# Side-chain recognition between a minibinder and POP5

The surface that this binder covers on POP5, a ribonuclease P/MRP protein subunit from Tylenchoidea nematodes, is formed by β-strands and the helices beside them. Nonpolar side chains run through its middle, while lysines and arginines line much of its rim. A partner must bury the first kind of surface while accommodating the charges of the second.

Target sequence: MVKLKKRYLLIELQFVDDRKDAFITGSDIYHSIFDQVGHLHGDYGVGAIKGSLQVKVRDPSTNTAVIRIGSNERSFVSTAIPFILTIGKCRCTLQLLFEGSSIRTVERFLLRSNLNMLYTKLRVAENEEEKSSLRAAIRSITGTKVAHIRF

Starting sequence of the 92-residue minibinder: SKAFLANQGRFLVEMYISAKENGDAAEMEEIAEAFLDLRENYKDDPDFAHFVIAAKELPKEVIEEAVEDIRELAKKFPEKREELLRALRELQ

Co-folded model of the target and the binder:
């Protein structure tokens, strides 16, 4: 069977208020996107995404999630995301960090983002213990993957 | 770092569990390929075992070569040998 093309959307949850008690599930994200597509694109949009929209991963530790959607209906989701203002019980918005055609491209983006964060932290670090730890982390990553990562 | 490598392994397992729940064999294969691609990037890192341990719920045939890479790291980094041998016991 010919495999349908798909897109992976890496999104970040941005909480407006104190999020100590916030618990956002993949289901909450799914329904917020589904409802917003309904508001913007009507029954046609909802019908188009119903068969392919999935929340694949929800990572509370980084406030991120990964969404899978068919390539042909992707724009219904990507145009709806900026208009979401609440998810579940929380005032929470979504920022699209990265869109890719495979799981591999999402992983490579996460690696590049981690390196960029480490270099940023190193630039502003004030004590040598912190700097040494950051340099070690950067060397651990770049010593094996320099050819795959540009800054 | 140890935390970054563990997070990458955990991400792949979460994607795999989701693919399996959905009966998506093609996506399960793509995740196996992503693991193997990342293994090639990380296998010379002295903290590589944290990636493999975090990914241990993947099928045995997917991670077997990465387990052997940990054995090779134990030879290359004698100062990490006990840590790496402990990791091998956890992966059995």
């Amino acid at each position: 069977m010919v495999k349908l093309k798909k897109r992976y959307l890496l999104i970040e949850l941005q909480f407006v208020d104190d999020r100590k008690d916030a618990f956002i599930t993949g289901s909450d994200i799914y329904h917020s996107i589904f409802d917003q597509v309904g508001h913007l694109h009507g029954d046609y949009g909802v019908g188009a995404i119903k068969g392919s929209l999935q929340v694949k991963v929800r990572d509370p530790s980084t406030n991120t999630a990964v969404i899978r959607i068919g390539s042909n209906e992707r724009s219904f989701v990507s145009t709806a995301i900026p208009f979401i203002l609440t998810i579940g019980k929380c005032r929470c918005t979504l920022q699209l960090l990265f869109e890719g055609s495979s799981i591999r491209t999402v992983e490579r983006f996460l690696l590049r983002s981690n390196l960029n964060m480490l270099y940023t932290k190193l630039r502003v670090a004030e004590n040598e213990e912190e700097k040494s730890s950051l340099r070690a982390a950067i060397r651990s990553i770049t010593g094996t993957k320099v050819a795959h990562i540009r800054f | 770092s140890k935390a970054f490598l563990a997070n990458q392994g955990r991400f792949l397992v979460e994607m795999y569990i989701s693919a399996k729940e959905n009966g998506d064999a093609a996506e399960m294969e793509e995740i196996a390929e992503a693991f193997l691609d990342l293994r090639e990037n990380y296998k010379d890192d002295p903290d590589f075992a944290h990636f493999v341990i975090a990914a241990k719920e993947l099928p045995k045939e997917v991670i077997e070569e990465a387990v052997e890479d940990i054995r090779e790291l134990a030879k290359k980094f004698p100062e990490k040998r006990e840590e790496l041998l402990r990791a091998l016991r956890e992966l059995q």

The target's strands contribute Tyr8, Val57 and Val66, flanked by the basic Lys6, Lys56 and Arg68. The adjoining helix presents the nonpolar Ile103, Val106, Leu110 and Leu111 among the charged Arg104, Glu107 and Arg108. In the starting design, the binder's first helix lays Phe4, Phe11 and Met15 along the nonpolar surface, and its second helix meets the basic rim with Glu27, Glu30 and Asp37.

All structures here are predictions, and designs are ranked by a computational score, not by experiment. Each variant is made from the best design so far and compared with it. In the close-ups, the old side chain is gray, the new one orange and the target's residues blue.

## Leu12 to valine

Replacing Leu12 with valine in the binder's first helix made the design rank worse. The leucine packed against target Glu107, whereas the variant had no confident pose from which to read new contacts. Valine is shorter and branches at its β-carbon, next to the backbone, so it may both reach the target less well and suit the helix less well.

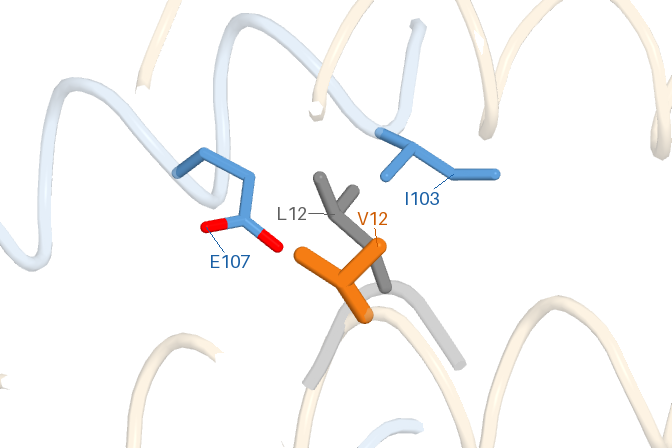
Leucine and valine at binder position 12, with target Ile103 and Glu107. Throughout, dashed lines are the polar contacts of just the one model drawn; only those that persist from model to model count as bonds in the text.

## Leu38 to threonine

Threonine in place of Leu38, in the binder's second helix, ranked better and became the running best. The leucine had rested against target Glu107, and the threonine formed a hydrogen bond with it. A hydroxyl offers a carboxylate a polar partner that a hydrocarbon cannot, which plausibly accounts for the improvement.

Packing also changed nearby. Binder Phe4 and Gln8 picked up target Leu110, binder Tyr42 exchanged target Lys145 for Leu111, and binder Phe11 lost its contact with Glu107.

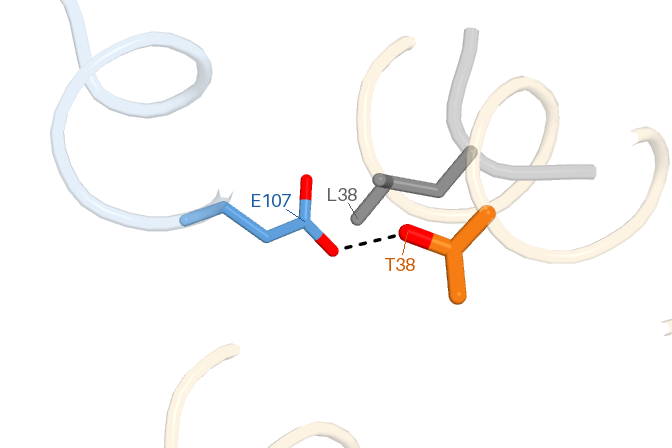
Leucine and threonine at binder position 38, with target Glu107.

## Leu12 to proline with Glu27 to aspartate

Changing binder Leu12 to proline and Glu27 to aspartate together ranked far worse. Leu12 by now only grazed target Glu107, but Glu27, in the second helix, hydrogen-bonded to target Tyr8, formed salt bridges with Lys56 and Arg68, and packed on Ile103. The variant could not be placed with confidence. Aspartate keeps the charge with less reach, and proline disrupts helices, so either edit could be responsible.

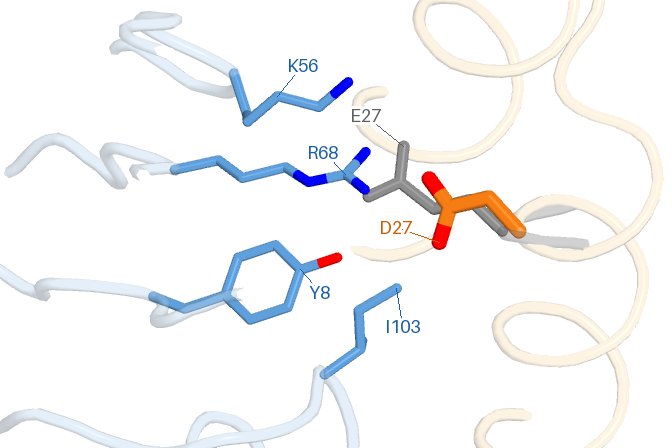
Glutamate and aspartate at binder position 27, with target Tyr8, Lys56, Arg68 and Ile103, the variant laid onto the earlier pose.

## Glu14 to valine

Valine at binder position 14, in the first helix, ranked far worse than glutamate. Glu14 packed on target Val57, and no confident pose remained after the change. A nonpolar neighbor might seem to invite valine, but glutamate can pack through its methylene groups while holding its charge out toward water. Valine probably cannot match that reach, and it is less at home in a helix.

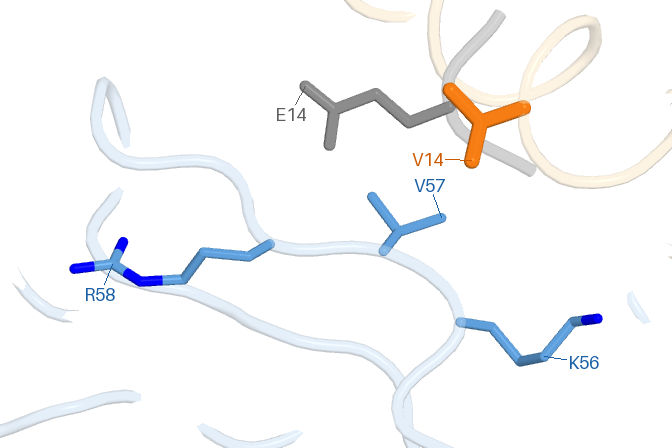
Glutamate and valine at binder position 14, with target Lys56, Val57 and Arg58.

## Glu14 and Glu30 to isoleucine

Substituting isoleucine for both Glu14 and Glu30 of the binder ranked far worse. Before the edits, Glu14 lay against target Val57, and Glu30, in the second helix, made a salt bridge with target Lys6. Afterward there was no reliable pose. The pair removes negative charge facing a basic surface and puts a β-branched residue into each helix, although this comparison cannot apportion the effect.

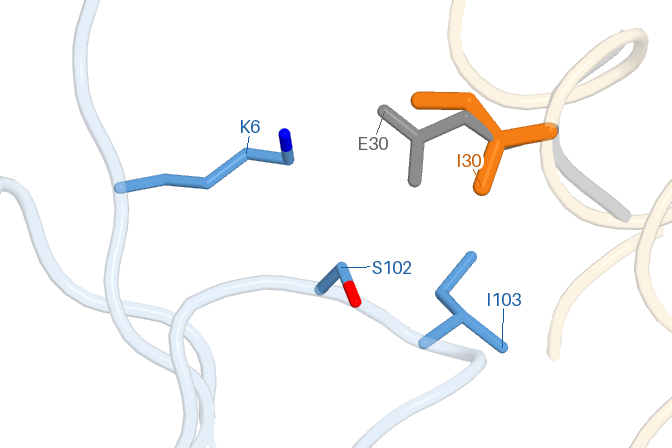
Glutamate and isoleucine at binder position 30, with target Lys6, Ser102 and Ile103, the variant laid onto the earlier pose.

## Ala34 to tyrosine

Enlarging binder Ala34 to tyrosine ranked far worse. The alanine, in the second helix, lightly touched target Arg104 and Glu107, and the tyrosine variant had no confident placement. Slight contact need not mean spare room. A methyl group that already reaches the opposing helix may mark a gap too narrow for an aromatic ring.

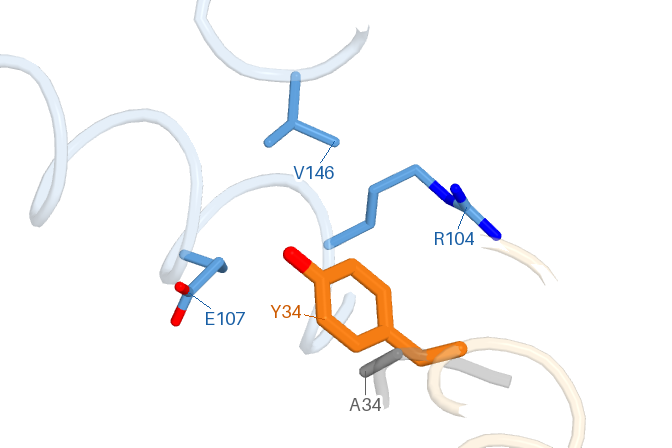
Alanine and tyrosine at binder position 34, with target Arg104, Glu107 and Val146.

## Glu30 to tryptophan

Tryptophan in place of binder Glu30 ranked far worse. The glutamate had paired with target Lys6, which a neutral indole cannot do through a salt bridge, and the prediction gave no confident pose. Lost charge complementarity would fit both this result and the earlier variant carrying Ile30, though the bulk of tryptophan may add to the problem.

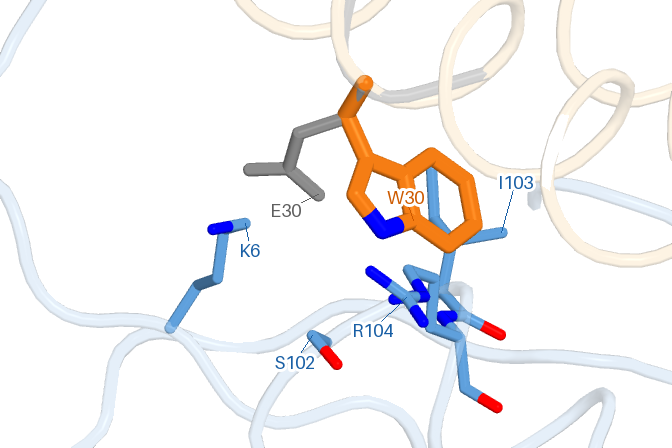
Glutamate and tryptophan at binder position 30, with target Lys6, Ser102, Ile103 and Arg104, the variant laid onto the earlier pose.

## Leu12 to proline

Proline alone at binder position 12 ranked far worse. Because the leucine scarcely touched target Glu107, losing that contact hardly explains the absence of a confident pose. The likelier cause is the backbone: proline lacks the amide hydrogen needed within a helix and could distort the segment carrying binder Phe11 and Met15. Since this edit suffices for a steep drop, the earlier double variant says little about aspartate at position 27.

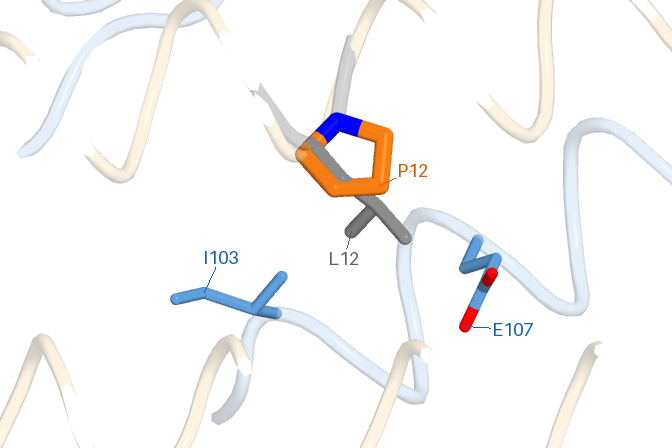
Leucine and proline at binder position 12, with target Ile103 and Glu107, the variant laid onto the earlier pose.

## Leu12 to histidine with Glu40 to tryptophan

Combining histidine at binder position 12 with tryptophan at position 40 ranked worse. His12 hydrogen-bonded to target Glu107, which leucine had only brushed. In the second helix, Glu40 had barely reached target Lys145, while Trp40 packed on Thr144 and His148.

The binder also shifted on the target. Its Glu27 and Thr38 gained packing on target Arg68 and Glu107, respectively, and its Tyr42 left target Ile141. The new contacts may have come at the expense of the overall fit, but neither edit was tested alone.

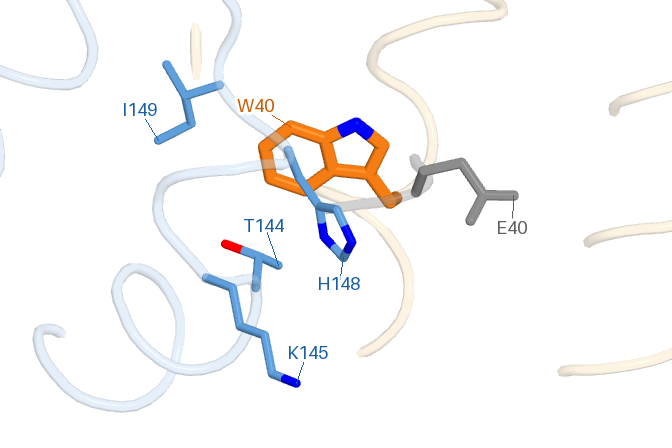
Glutamate and tryptophan at binder position 40, with target Thr144, Lys145, His148 and Ile149.

## Glu14 to isoleucine

Changing only binder Glu14 to isoleucine ranked far worse. As with valine, a design that packed this position on target Val57 gave way to one without a confident pose. Isoleucine is the longer of the two, so reach alone is an unlikely explanation. Both are β-branched and both remove a negative charge near target Lys56 and Arg58, and either shared feature could matter.

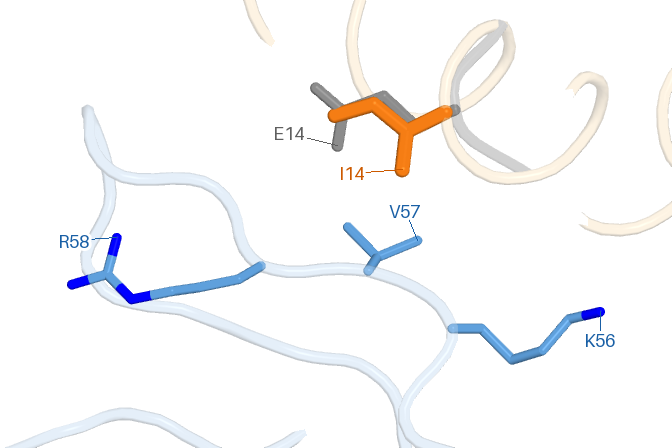
Glutamate and isoleucine at binder position 14, with target Lys56, Val57 and Arg58.

## Glu27 to histidine

Histidine in place of binder Glu27 ranked far worse. The glutamate had linked target Tyr8, Lys56 and Arg68 through its carboxylate while packing on Ile103, and the variant could not be positioned reliably. Histidine can form hydrogen bonds, but it is mostly neutral and less flexible. This basic patch appears to favor an acidic partner.

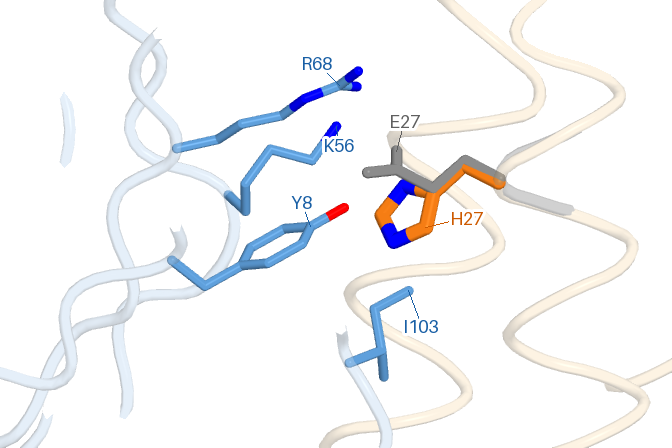
Glutamate and histidine at binder position 27, with target Tyr8, Lys56, Arg68 and Ile103, the variant laid onto the earlier pose.

## Met15 to tryptophan

Exchanging binder Met15 for tryptophan ranked about the same, so methionine was kept. From the first helix, methionine packed on target Tyr8, Lys56, Val57 and Ile103. Tryptophan preserved these contacts and extended to Val66.

Elsewhere, binder Glu14 gained a hydrogen bond to the backbone of target Arg58, and binder Glu33 a salt bridge with target Arg104, but binder Phe11 and Glu27 lost their packing on Ile103. The site seems to have room for a larger nonpolar group, with gains and losses roughly canceling.

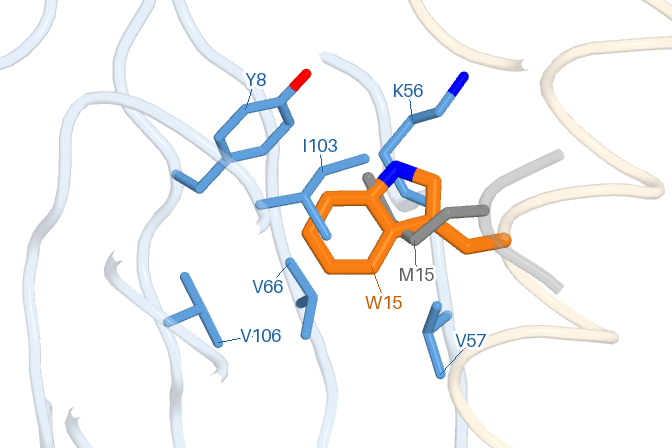
Methionine and tryptophan at binder position 15, with target Tyr8, Lys56, Val57, Val66, Ile103 and Val106.

## Glu29 to alanine

Trimming binder Glu29 to alanine ranked about the same and left the running best unchanged. Neither residue at this second-helix position made steady contact with the target, although a salt bridge appeared between binder Glu33 and target Arg104. The contrast with neighboring Glu30 suggests that the placement of an acid matters more than its contribution to net charge.

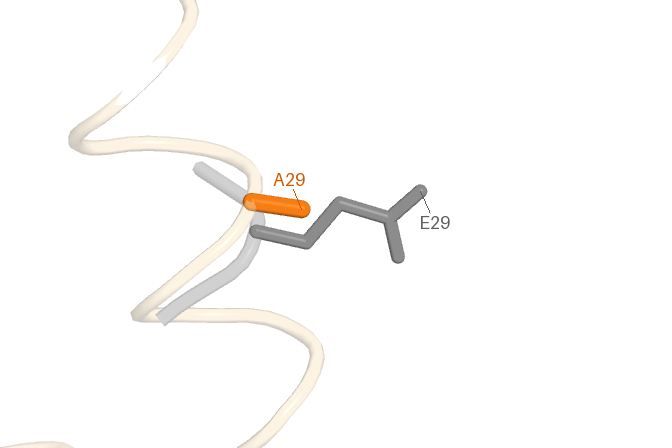
Glutamate and alanine at binder position 29, with no target residue near enough to be drawn.

## Phe11 to isoleucine

Isoleucine in place of binder Phe11 ranked far worse. The phenyl ring, projecting from the first helix, spanned Val57 and Val66 on the target's strands and Ile103 and Val106 on its helix. The variant yielded no confident pose. Isoleucine is also hydrophobic, so what it lacks is probably the size and shape to fill this junction.

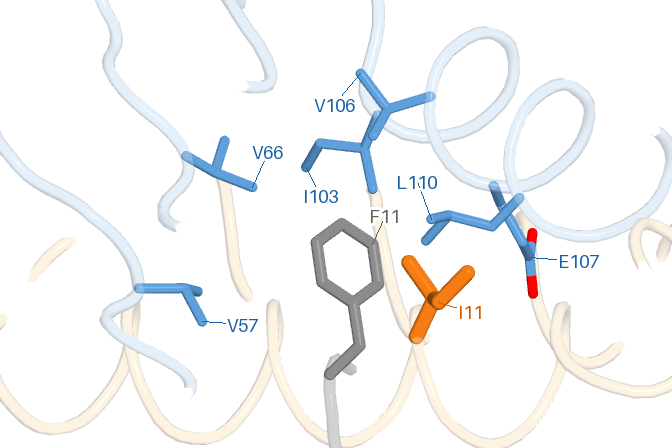
Phenylalanine and isoleucine at binder position 11, with target Val57, Val66, Ile103, Val106, Glu107 and Leu110, the variant laid onto the earlier pose.

## Ala19 to glutamate with Ile31 to valine

Changing binder Ala19 to glutamate and Ile31 to valine ranked far better, giving a new running best. Ala19, in the first helix, had hardly touched target Lys56. Glu19 hydrogen-bonded to target Tyr8 and both packed against Arg68 and formed a salt bridge with it. In the second helix, Val31 retained the packing of isoleucine on target Ile103.

Binder Gln8 gained hydrogen bonds to target Arg58 and Glu107, and binder Arg10 gained one to the Arg58 backbone. Meanwhile, binder Gln8, Phe11 and Glu14 lost packing on target Leu110, Ile103 and Val57, respectively. An added acid at the basic patch is chemically reasonable, but the improvement belongs to the pair, since neither edit was isolated.

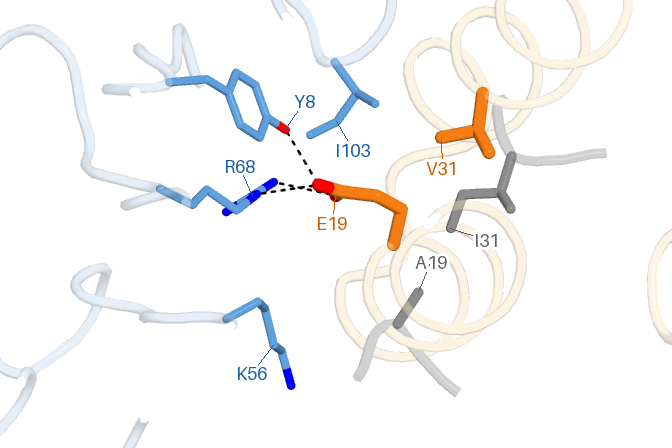
The old and new side chains at binder positions 19 and 31, with target Tyr8, Lys56, Arg68 and Ile103.

## Asp37 to leucine

Leucine in place of binder Asp37, in the second helix, ranked far better and became the running best. The aspartate had formed salt bridges with target Arg104 and Arg108, whereas leucine packed on Arg108 and Leu111. Exposed salt bridges compete with water, and arginine has a hydrocarbon stem, so covering nonpolar surface may be worth more here than pairing charges. Leucine also favors a helix more than aspartate does.

In the binder's first helix, Gln8 returned to target Leu110, and Phe11 gained packing on target Ile103 and Val106. Contacts from binder Gln8, Arg10 and Phe11 to target Arg58 were lost.

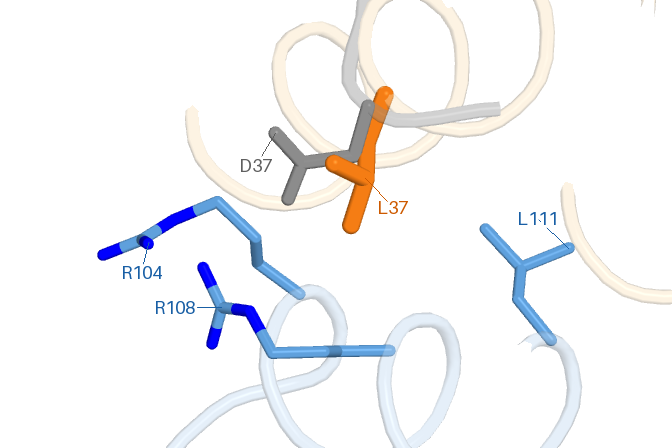
Aspartate and leucine at binder position 37, with target Arg104, Arg108 and Leu111.

## Glu19, Val31, Leu37 and Thr38 together

The best design overall carries these four substitutions. It ranked far better than the start, and its interface is predicted with confidence.

Final sequence: SKAFLANQGRFLVEMYISEKENGDAAEMEEVAEAFLLTRENYKDDPDFAHFVIAAKELPKEVIEEAVEDIRELAKKFPEKREELLRALRELQ

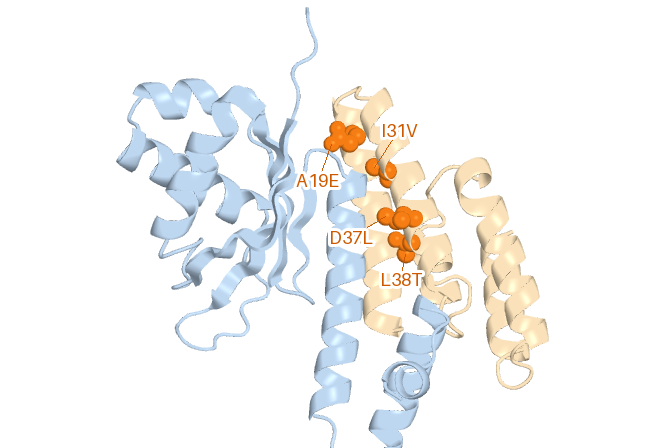
The whole final complex, with the target in pale blue, the binder in pale orange and the side chains that differ from the start as orange spheres.

## What this surface asks of a binder

The predictions favor large nonpolar side chains where the target's strands meet its helix: phenylalanine at binder position 11, and methionine or tryptophan at 15. Binder Val31 adds packing on target Ile103, while binder Phe4, Leu37 and Tyr42 gather around target Leu111. Target Glu107 is well served by neutral hydrogen-bond donors, here binder Gln8 and Thr38.

Acids are favored at particular places along the rim. In the final complex, binder Glu19 engages target Tyr8 and Arg68, binder Asp24 pairs with target Lys6 and Arg68, and binder Glu30 now pairs with target Arg104. Binder Glu27 now hydrogen-bonds to the backbone of target Ile103, and binder Glu14 again lies on target Val57. Charge pairing is not preferred everywhere, since leucine outranked aspartate at binder position 37.

On the binder, the rankings argue against proline or valine at 12, β-branched residues at 11 and 14, a large ring at 34, and trading the glutamates at 27 and 30 for aromatic side chains. Position 29, which makes no steady contact with the target, tolerated the loss of its charge.